The target is a CSD domain-containing protein.

Target sequence: MHNRLLGTVKWFHEDHGMGVISSDEEEVDYFVTQLAIIEGGQGSLQEGERVSFEPVIEGVACWAFNVIREQP

Starting nanobody, numbered sequentially along the chain: QVQLVESGGGVVQPGRSLRLSCAASGSIIYILEMGWYRQAPGKQRELVASIKVGKGEINYADSVKGRFTISRDNSKNTMYLQMNSLKPEDTAVYYCYADILRRRPGGGYEIEEYWGQGTQVTVSS

Backbone model:
Amino acid sequence: MHNRLLGTVKWFHEDHGMGVISSDEEEVDYFVTQLAIIEGGQGSLQEGERVSFEPVIEGVACWAFNVIREQP
Amino acid sequence: QVQLVESGGGVVQPGRSLRLSCAASGSIIYILEMGWYRQAPGKQRELVASIKVGKGEINYADSVKGRFTISRDNSKNTMYLQMNSLKPEDTAVYYCYADILRRRPGGGYEIEEYWGQGTQVTVSS
């Protein structure tokens, strides 16, 4: 059973391939890497984009995995 | 506060090997990129090797491809540069650098670039 959250991209640094997603339901921001975006290494995100993702806790931070852009 | 500390430099003969280490410590959420630059006397600092962690990419300068290997032990925030088949032209001060995601004291996040103090590598007979 997949646990997916909805959120909005706060920022994405394309040169590093990393950014932050603000989830709709939680006060904790989720970090995202380019490698976690479903469209592969081609994937990039822009501030304000709507996404869905699987939350994963790793180390001291929360991460977004299997990130999918949600269509407008 | 973040610090990068290099080690492993020294004086070696041509054709020999050295392994440099770079340890990152301090308030680190995530290391986005780590790598090595080098600077010989009278020359500009040049990229040697880098790891872009979020992209899963490794890059090498043409002058070191096939001879140097960059790697990382993520659990210890330590990066290595294995330098094989060293040549006199590899003589330089080697600096590790990192782009590090950290939490701002007043809230929010920032990405900042950090540099080590440098370690001397001398390749000479």

All structures and effects on binding described here are computed predictions, not measurements.

## Round 1: L101A

Leu101, in the binder's CDR3, rests against the target's Met18 and Phe31. Placed in the starting design, L101A shifts predicted binding unfavorably, and the start remains the parent. The variant has no reliable pose, but alanine is probably too short to cover these hydrophobic strand residues.

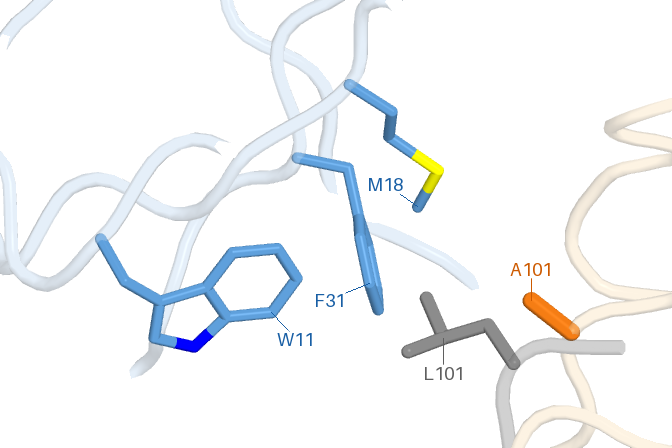
L101A near target Trp11, Met18 and Phe31, with the old side chain gray, the new one orange and target residues blue. Dashes in these pictures mark polar contacts in a single prediction; only those that persist from model to model count as bonds in the text.

## Round 2: I29K/L32I/Y109H

In the binder's CDR1, Ile29 touches target Phe31 and Leu32 touches His16 and Met18, while Tyr109 in CDR3 lies against Trp11 and Phe31. If I29K/L32I/Y109H is applied, binding is expected to go down. The model cannot place the variant with confidence. A charged lysine beside Phe31 is a plausible liability, though the changes cannot be separated.

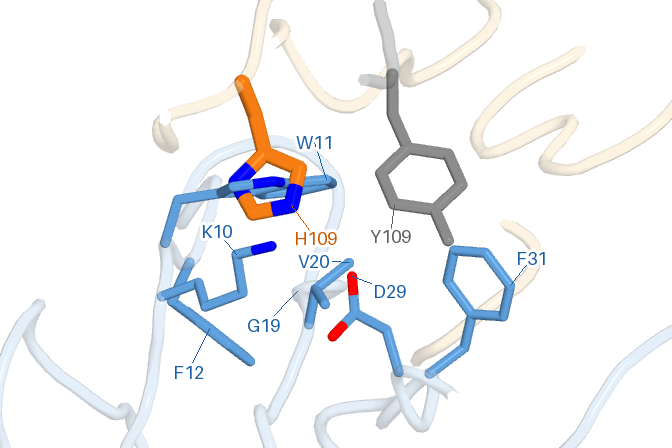
Y109H, laid onto the parent's pose, near target Trp11, Asp29 and Phe31.

## Round 3: Y109I/I111V

The binder's Tyr109 covers target Trp11 and Phe31, and its Ile111 meets His13 and His16. Predicted affinity following Y109I/I111V turns out lower, with no dependable pose. Losing a flat ring and shortening a nearby side chain may leave this aromatic surface poorly covered.

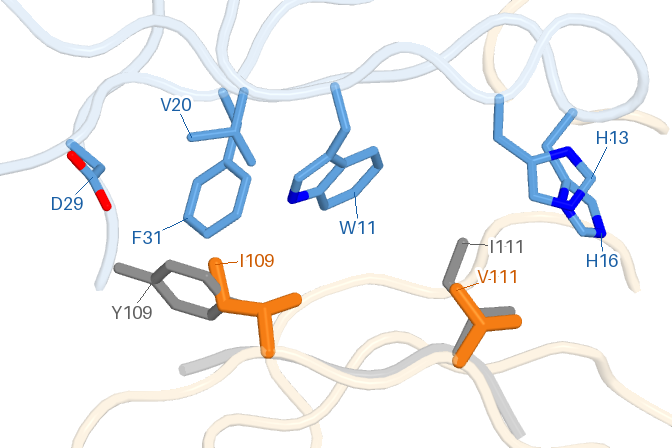
Y109I/I111V, laid onto the parent's pose, near target Trp11, His13, His16 and Phe31.

## Round 4: L32V

The binder's Leu32 sits against target His16 and Met18. As a result of L32V, predicted affinity increases, and this variant becomes the parent. Valine keeps the same partners, so its contacts do not explain the gain. Perhaps the shorter hydrophobic side chain lets the neighboring loops settle more comfortably.

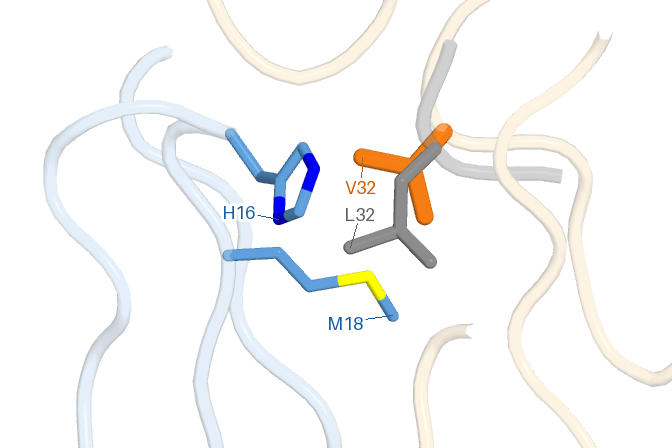
L32V beside target His16 and Met18.

## Round 5: Y30S/G54D/K55R

The parent's Tyr30 lies against target Met18, Thr33 and Trp63. In CDR2, Gly54 hydrogen-bonds backbone to backbone with Gln34 and Leu35, while Lys55 bonds to the Glu14 backbone and contacts His16, Gly17 and Gln34. Y30S/G54D/K55R shifts predicted binding sharply for the worse. No trustworthy pose emerges; stripping away a ring and crowding a close backbone contact could both contribute.

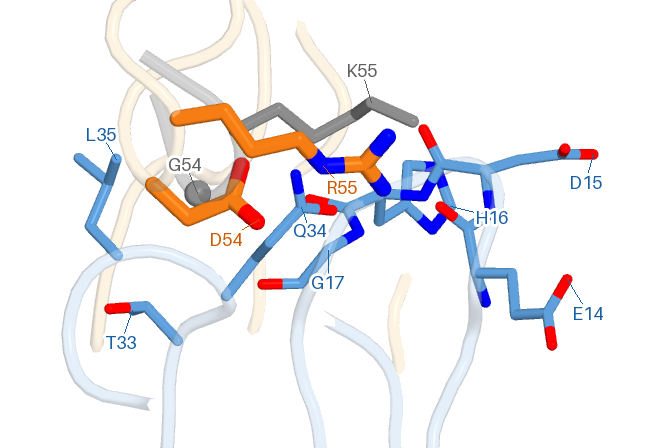
G54D and K55R, laid onto the parent's pose, near target Glu14, His16, Gln34 and Leu35.

## Round 6: E113N

Glu113, late in the binder's CDR3, makes no lasting contact with the target. With E113N applied, binding is expected to stay about flat, and the parent is kept. Asparagine makes no steady contact either, so removing this charge appears to matter little.

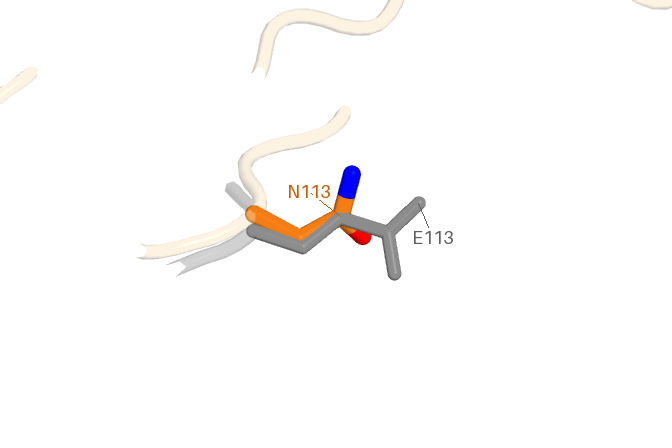
E113N, with no target residue close enough to be drawn.

## Round 7: G54L/D99E/Y109E

The binder's Gly54 pairs with the backbone of target Gln34 and Leu35, Asp99 hydrogen-bonds to His16, and Tyr109 now lies against Asp29 and Phe31. Modelled affinity following G54L/D99E/Y109E comes out lower, and the pose is uncertain. Leucine adds bulk, Glu99 lengthens a hydrogen-bonding side chain, and Glu109 would bring like charges together at Asp29. Any of these could be responsible.

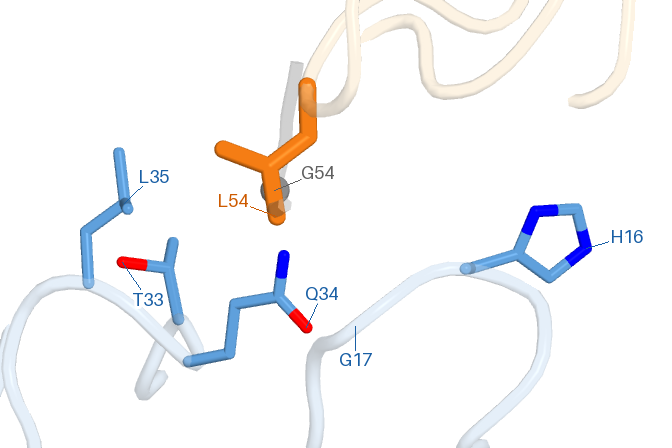
G54L near target His16, Thr33, Gln34 and Leu35.

## Round 8: G56L/I111L

The binder's Gly56 only grazes target Leu35, and Ile111 rests on His16. As a result of G56L/I111L, predicted affinity decreases. The variant cannot be placed reliably. Leucine's different branching may fit less well against His16, but the added side chain at 56 clouds that reading.

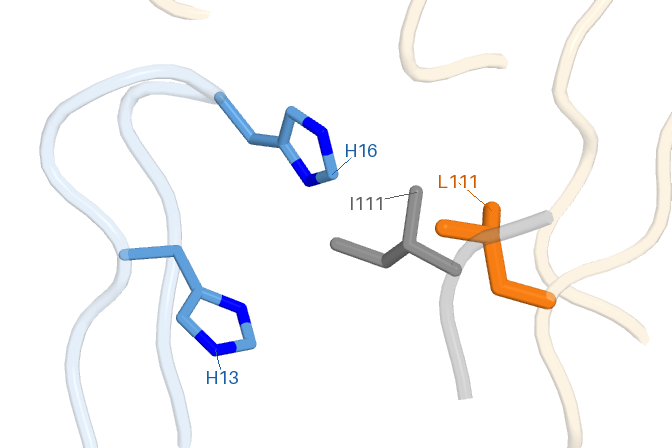
I111L near target His13 and His16.

## Round 9: E33Y/V53W

The binder's Glu33 brushes target His16, and Val53 makes marginal contact with Leu35. Placed in the parent, E33Y/V53W shifts computed binding very unfavorably. There is no credible pose to inspect. Such large rings may disturb the binder's own loops, so light contact need not mean spare room.

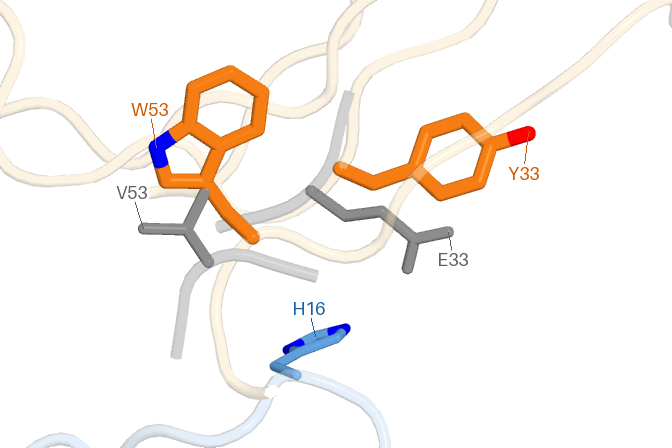
E33Y/V53W, with target His16.

## Round 10: G54N/D99Y/L101F

The binder's Gly54 holds the backbone of target Gln34 and Leu35, Asp99 bonds to His16, and Leu101 covers Met18 and Phe31. If G54N/D99Y/L101F is applied, binding is predicted to fall steeply. The pose is unresolved, but every change enlarges a residue already in contact, and the His16 partner loses its carboxylate, so crowding and a lost hydrogen bond are both plausible.

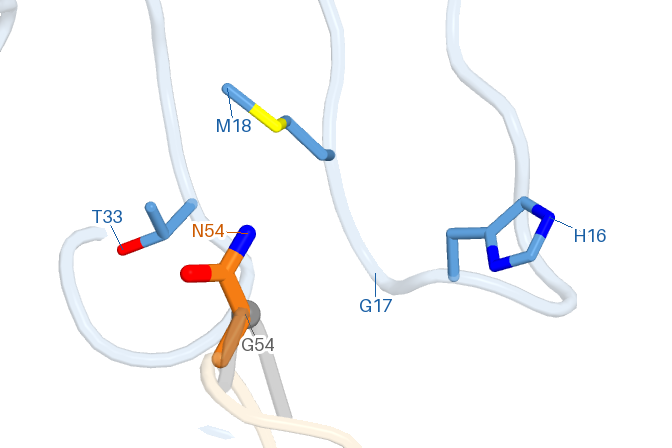
G54N near target His16, Gly17, Met18 and Thr33.

## Round 11: Y109H/E112R/E113K

The binder's Tyr109 contacts target Asp29 and Phe31, while Glu112 and Glu113 have no steady partners. Predicted affinity following Y109H/E112R/E113K turns out higher, and all three changes pass into the new parent.

His109 keeps the packing and adds a hydrogen bond to Asp29. The binder's Leu101 and Ile111 gain contact with Trp11, while Tyr30 loses Thr33. Arg112 and Lys113 still make no steady contact, though their positive charge may suit this acidic target from a distance. Y109H also appeared in the weaker variant of round 2, so it cannot be credited alone.

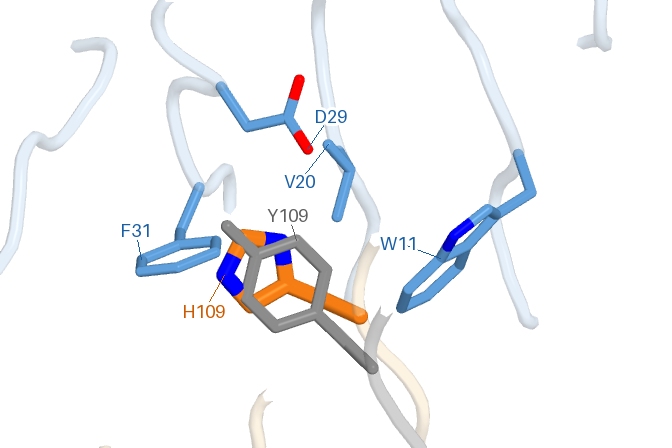
Y109H near target Trp11, Val20, Asp29 and Phe31.

## Round 12: V53P

The binder's Val53 just reaches target Leu35. With V53P, predicted affinity roughly holds, and the parent stays. Proline touches Leu35 just as lightly, but the binder's Lys52 gains a hydrogen bond to the Asp15 backbone, Gly54 regains its bond to Leu35, and Lys55 settles against Gly17. His109 loses its bond to Asp29, which may offset these gains.

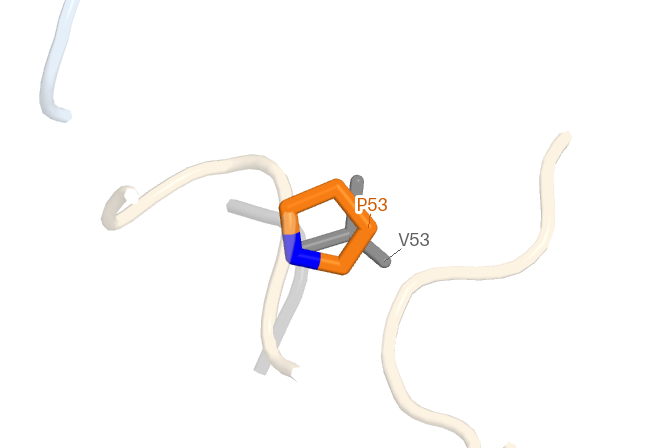
V53P, with no target residue close enough to be drawn.

## Round 13: K52N/V53P

In the parent's CDR2, Lys52 skims target Asp15 and Val53 skims Leu35. K52N/V53P shifts predicted binding favorably, and both changes are carried forward.

Asn52 hydrogen-bonds to the His16 backbone, while Pro53 stays in light contact with Leu35. The binder's Gly54 bonds to the Leu35 backbone, and Lys55 bonds to the Asp15 backbone and lies against Gly17, although Leu101 loses Trp11. Since proline alone was about neutral, asparagine probably makes the difference, possibly with proline's help. Its short amide seems well sized to reach the backbone of this target loop.

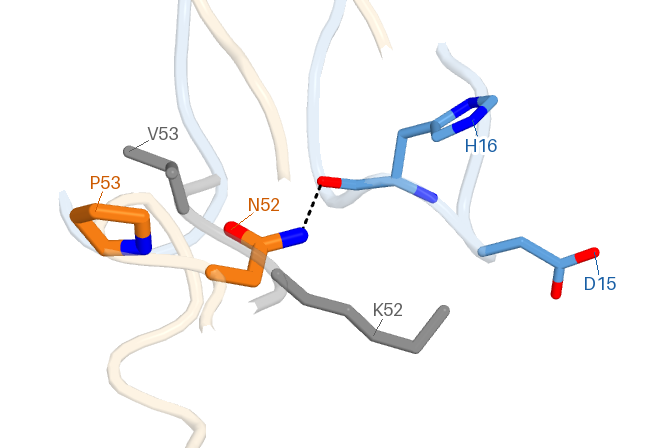
K52N/V53P near target Asp15 and His16.

## Round 14: Y30L/D99T/I111L

The parent's Tyr30 contacts target Met18, Thr33 and Trp63, Asp99 bonds to His16, and Ile111 now spans Trp11, His16 and Met18. If Y30L/D99T/I111L is applied, binding is expected to drop a long way. No firm pose is found. Losing the ring, losing the carboxylate and reshaping residue 111 may each loosen the fit around His16 and Met18.

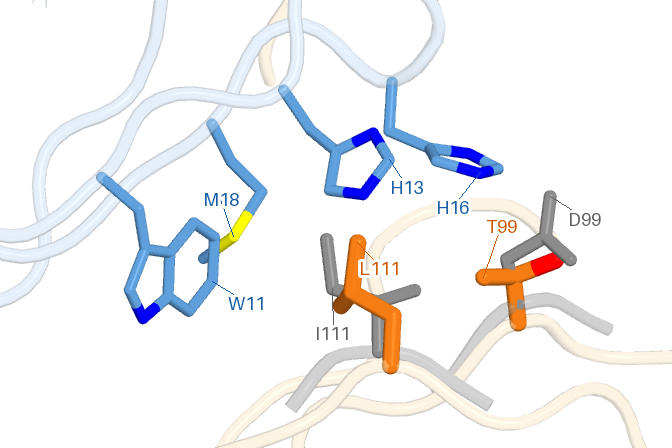
D99T and I111L near target Trp11, His13, His16 and Met18.

## Round 15: Y30D/V32I/G54Y

The binder's Tyr30 covers target Met18, Thr33 and Trp63, Val32 touches His16 and Met18, and Gly54 bonds to the backbone of Gln34 and Leu35. Computed affinity following Y30D/V32I/G54Y turns out much lower.

Asp30 hardly reaches Trp63, whereas Ile32 keeps valine's partners. Tyr54 leans on Thr33 instead of making the backbone bonds, and the binder's Lys55 loses its Asp15 bond and Gln34 contact. The changes at 30 and 54 look the likelier causes.

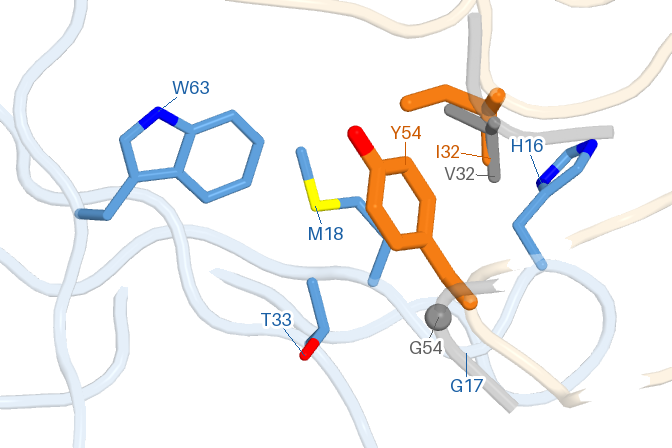
V32I and G54Y near target His16, Met18, Thr33 and Trp63.

## Round 16: G54N

The binder's Gly54 hydrogen-bonds to the backbone at target Gln34 and Leu35, a short helical stretch. As a result of G54N alone, predicted affinity decreases.

Asn54 rests on Thr33, and those backbone bonds disappear. The binder's Lys55 loses its bond to Asp15 and Ile111 loses Met18, though Leu101 regains Trp11. Having no side chain probably lets glycine bring the backbones together, consistent with every variant replacing it faring worse.

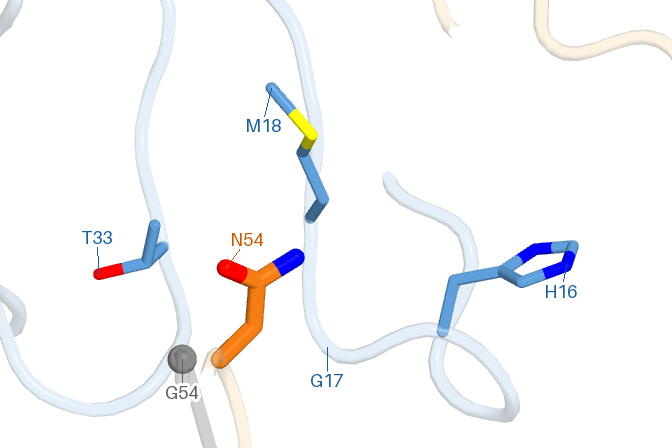
G54N beside target His16, Gly17, Met18 and Thr33.

## Round 17: I29H/G56Y

The binder's Ile29 sits on target Phe31, and Gly56 is at the edge of Leu35. Placed in the parent, I29H/G56Y moves predicted binding unfavorably.

His29 only brushes Phe31 and Val60, while Tyr56 packs against Leu35. The binder's Gly54 loses its bond to Gln34, and Leu101 picks up Trp11. Weaker hydrophobic cover of Phe31 may be the cost, although the pair does not isolate it.

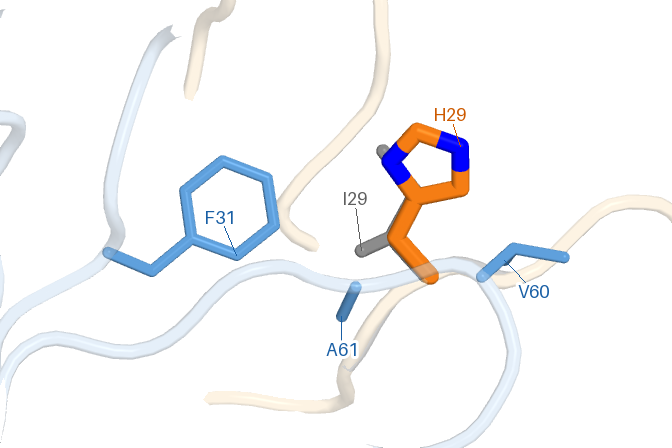
I29H near target Phe31, Val60 and Ala61.

## Round 18: G56R

The binder's Gly56 makes only glancing contact with target Leu35. If G56R is applied, binding is predicted to stay about level, and the parent is retained. Arg56 lies against Leu35, but Gly54 again loses its bond to Gln34, so the two effects may cancel. This tolerance of a large side chain suggests that I29H mattered more in the previous round.

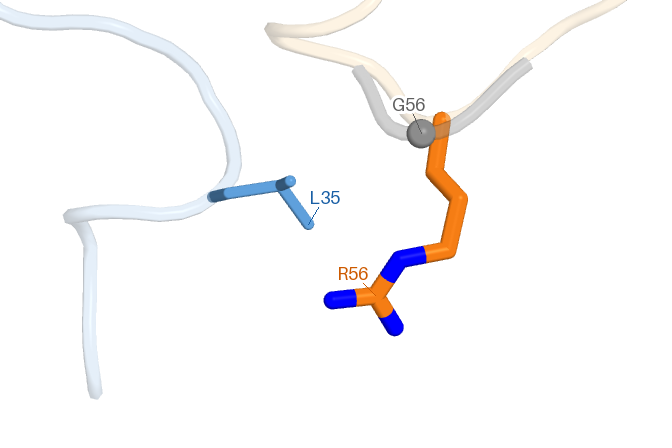
G56R beside target Leu35.

## Round 19: K55Y/H109Y

The binder's Lys55 bonds to the backbone of target Glu14 and Asp15 and contacts His16, Gly17 and Gln34. His109 bonds to Asp29 and lies against Phe31. Predicted affinity following K55Y/H109Y turns out far lower, with no convincing pose. Earlier parents accommodated Tyr109, so suspicion falls mainly on Tyr55, which lacks lysine's flexible reach and charged amine.

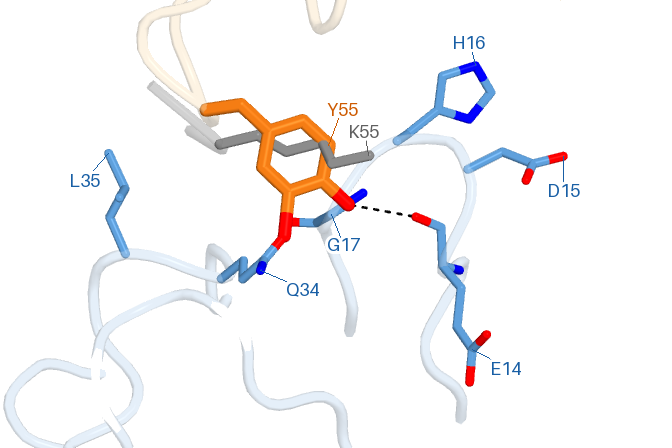
K55Y near target Glu14, Asp15, His16 and Gln34.

## The resulting design

The best design is the parent from round 13, carrying L32V/K52N/V53P/Y109H/E112R/E113K. It is predicted to bind far better than the start, with moderate confidence in the modelled interface.

Final sequence: QVQLVESGGGVVQPGRSLRLSCAASGSIIYIVEMGWYRQAPGKQRELVASINPGKGEINYADSVKGRFTISRDNSKNTMYLQMNSLKPEDTAVYYCYADILRRRPGGGHEIRKYWGQGTQVTVSS

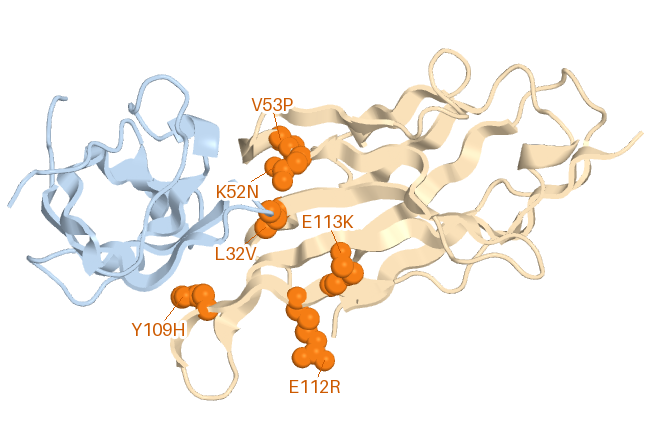
The final complex, with the target pale blue, the binder pale orange and side chains that differ from the start as orange spheres.

## What this target wants

On the target's strand face, the predictions favor hydrophobic and aromatic cover: the binder's Ile29 on Phe31, Tyr30 on Met18 and Trp63, Leu101 on Met18 and Phe31, and Ile111 on Trp11, His16 and Met18. A compact valine at 32 suits His16 and Met18. At 109, histidine offers both a ring for Phe31 and a hydrogen bond to Asp29, and it did best alongside basic residues at 112 and 113.

The target's Glu14 to His16 loop appears to want well-placed polar groups, with the binder's Asn52 and Lys55 reaching its backbone and Asp99 bonding to His16. Glycine at 54 allows backbone pairing with the target's Gln34 and Leu35. Proline at 53 and arginine at 56 are tolerated without a predicted gain of their own.

The predictions argue most directly against a side chain at 54 or shrinking Leu101 to alanine. Less certainly, because the changes came in groups, they disfavor replacing Tyr30, Lys55, Asp99 or Ile111, putting polar residues at 29, and forcing large rings into 33 and 53.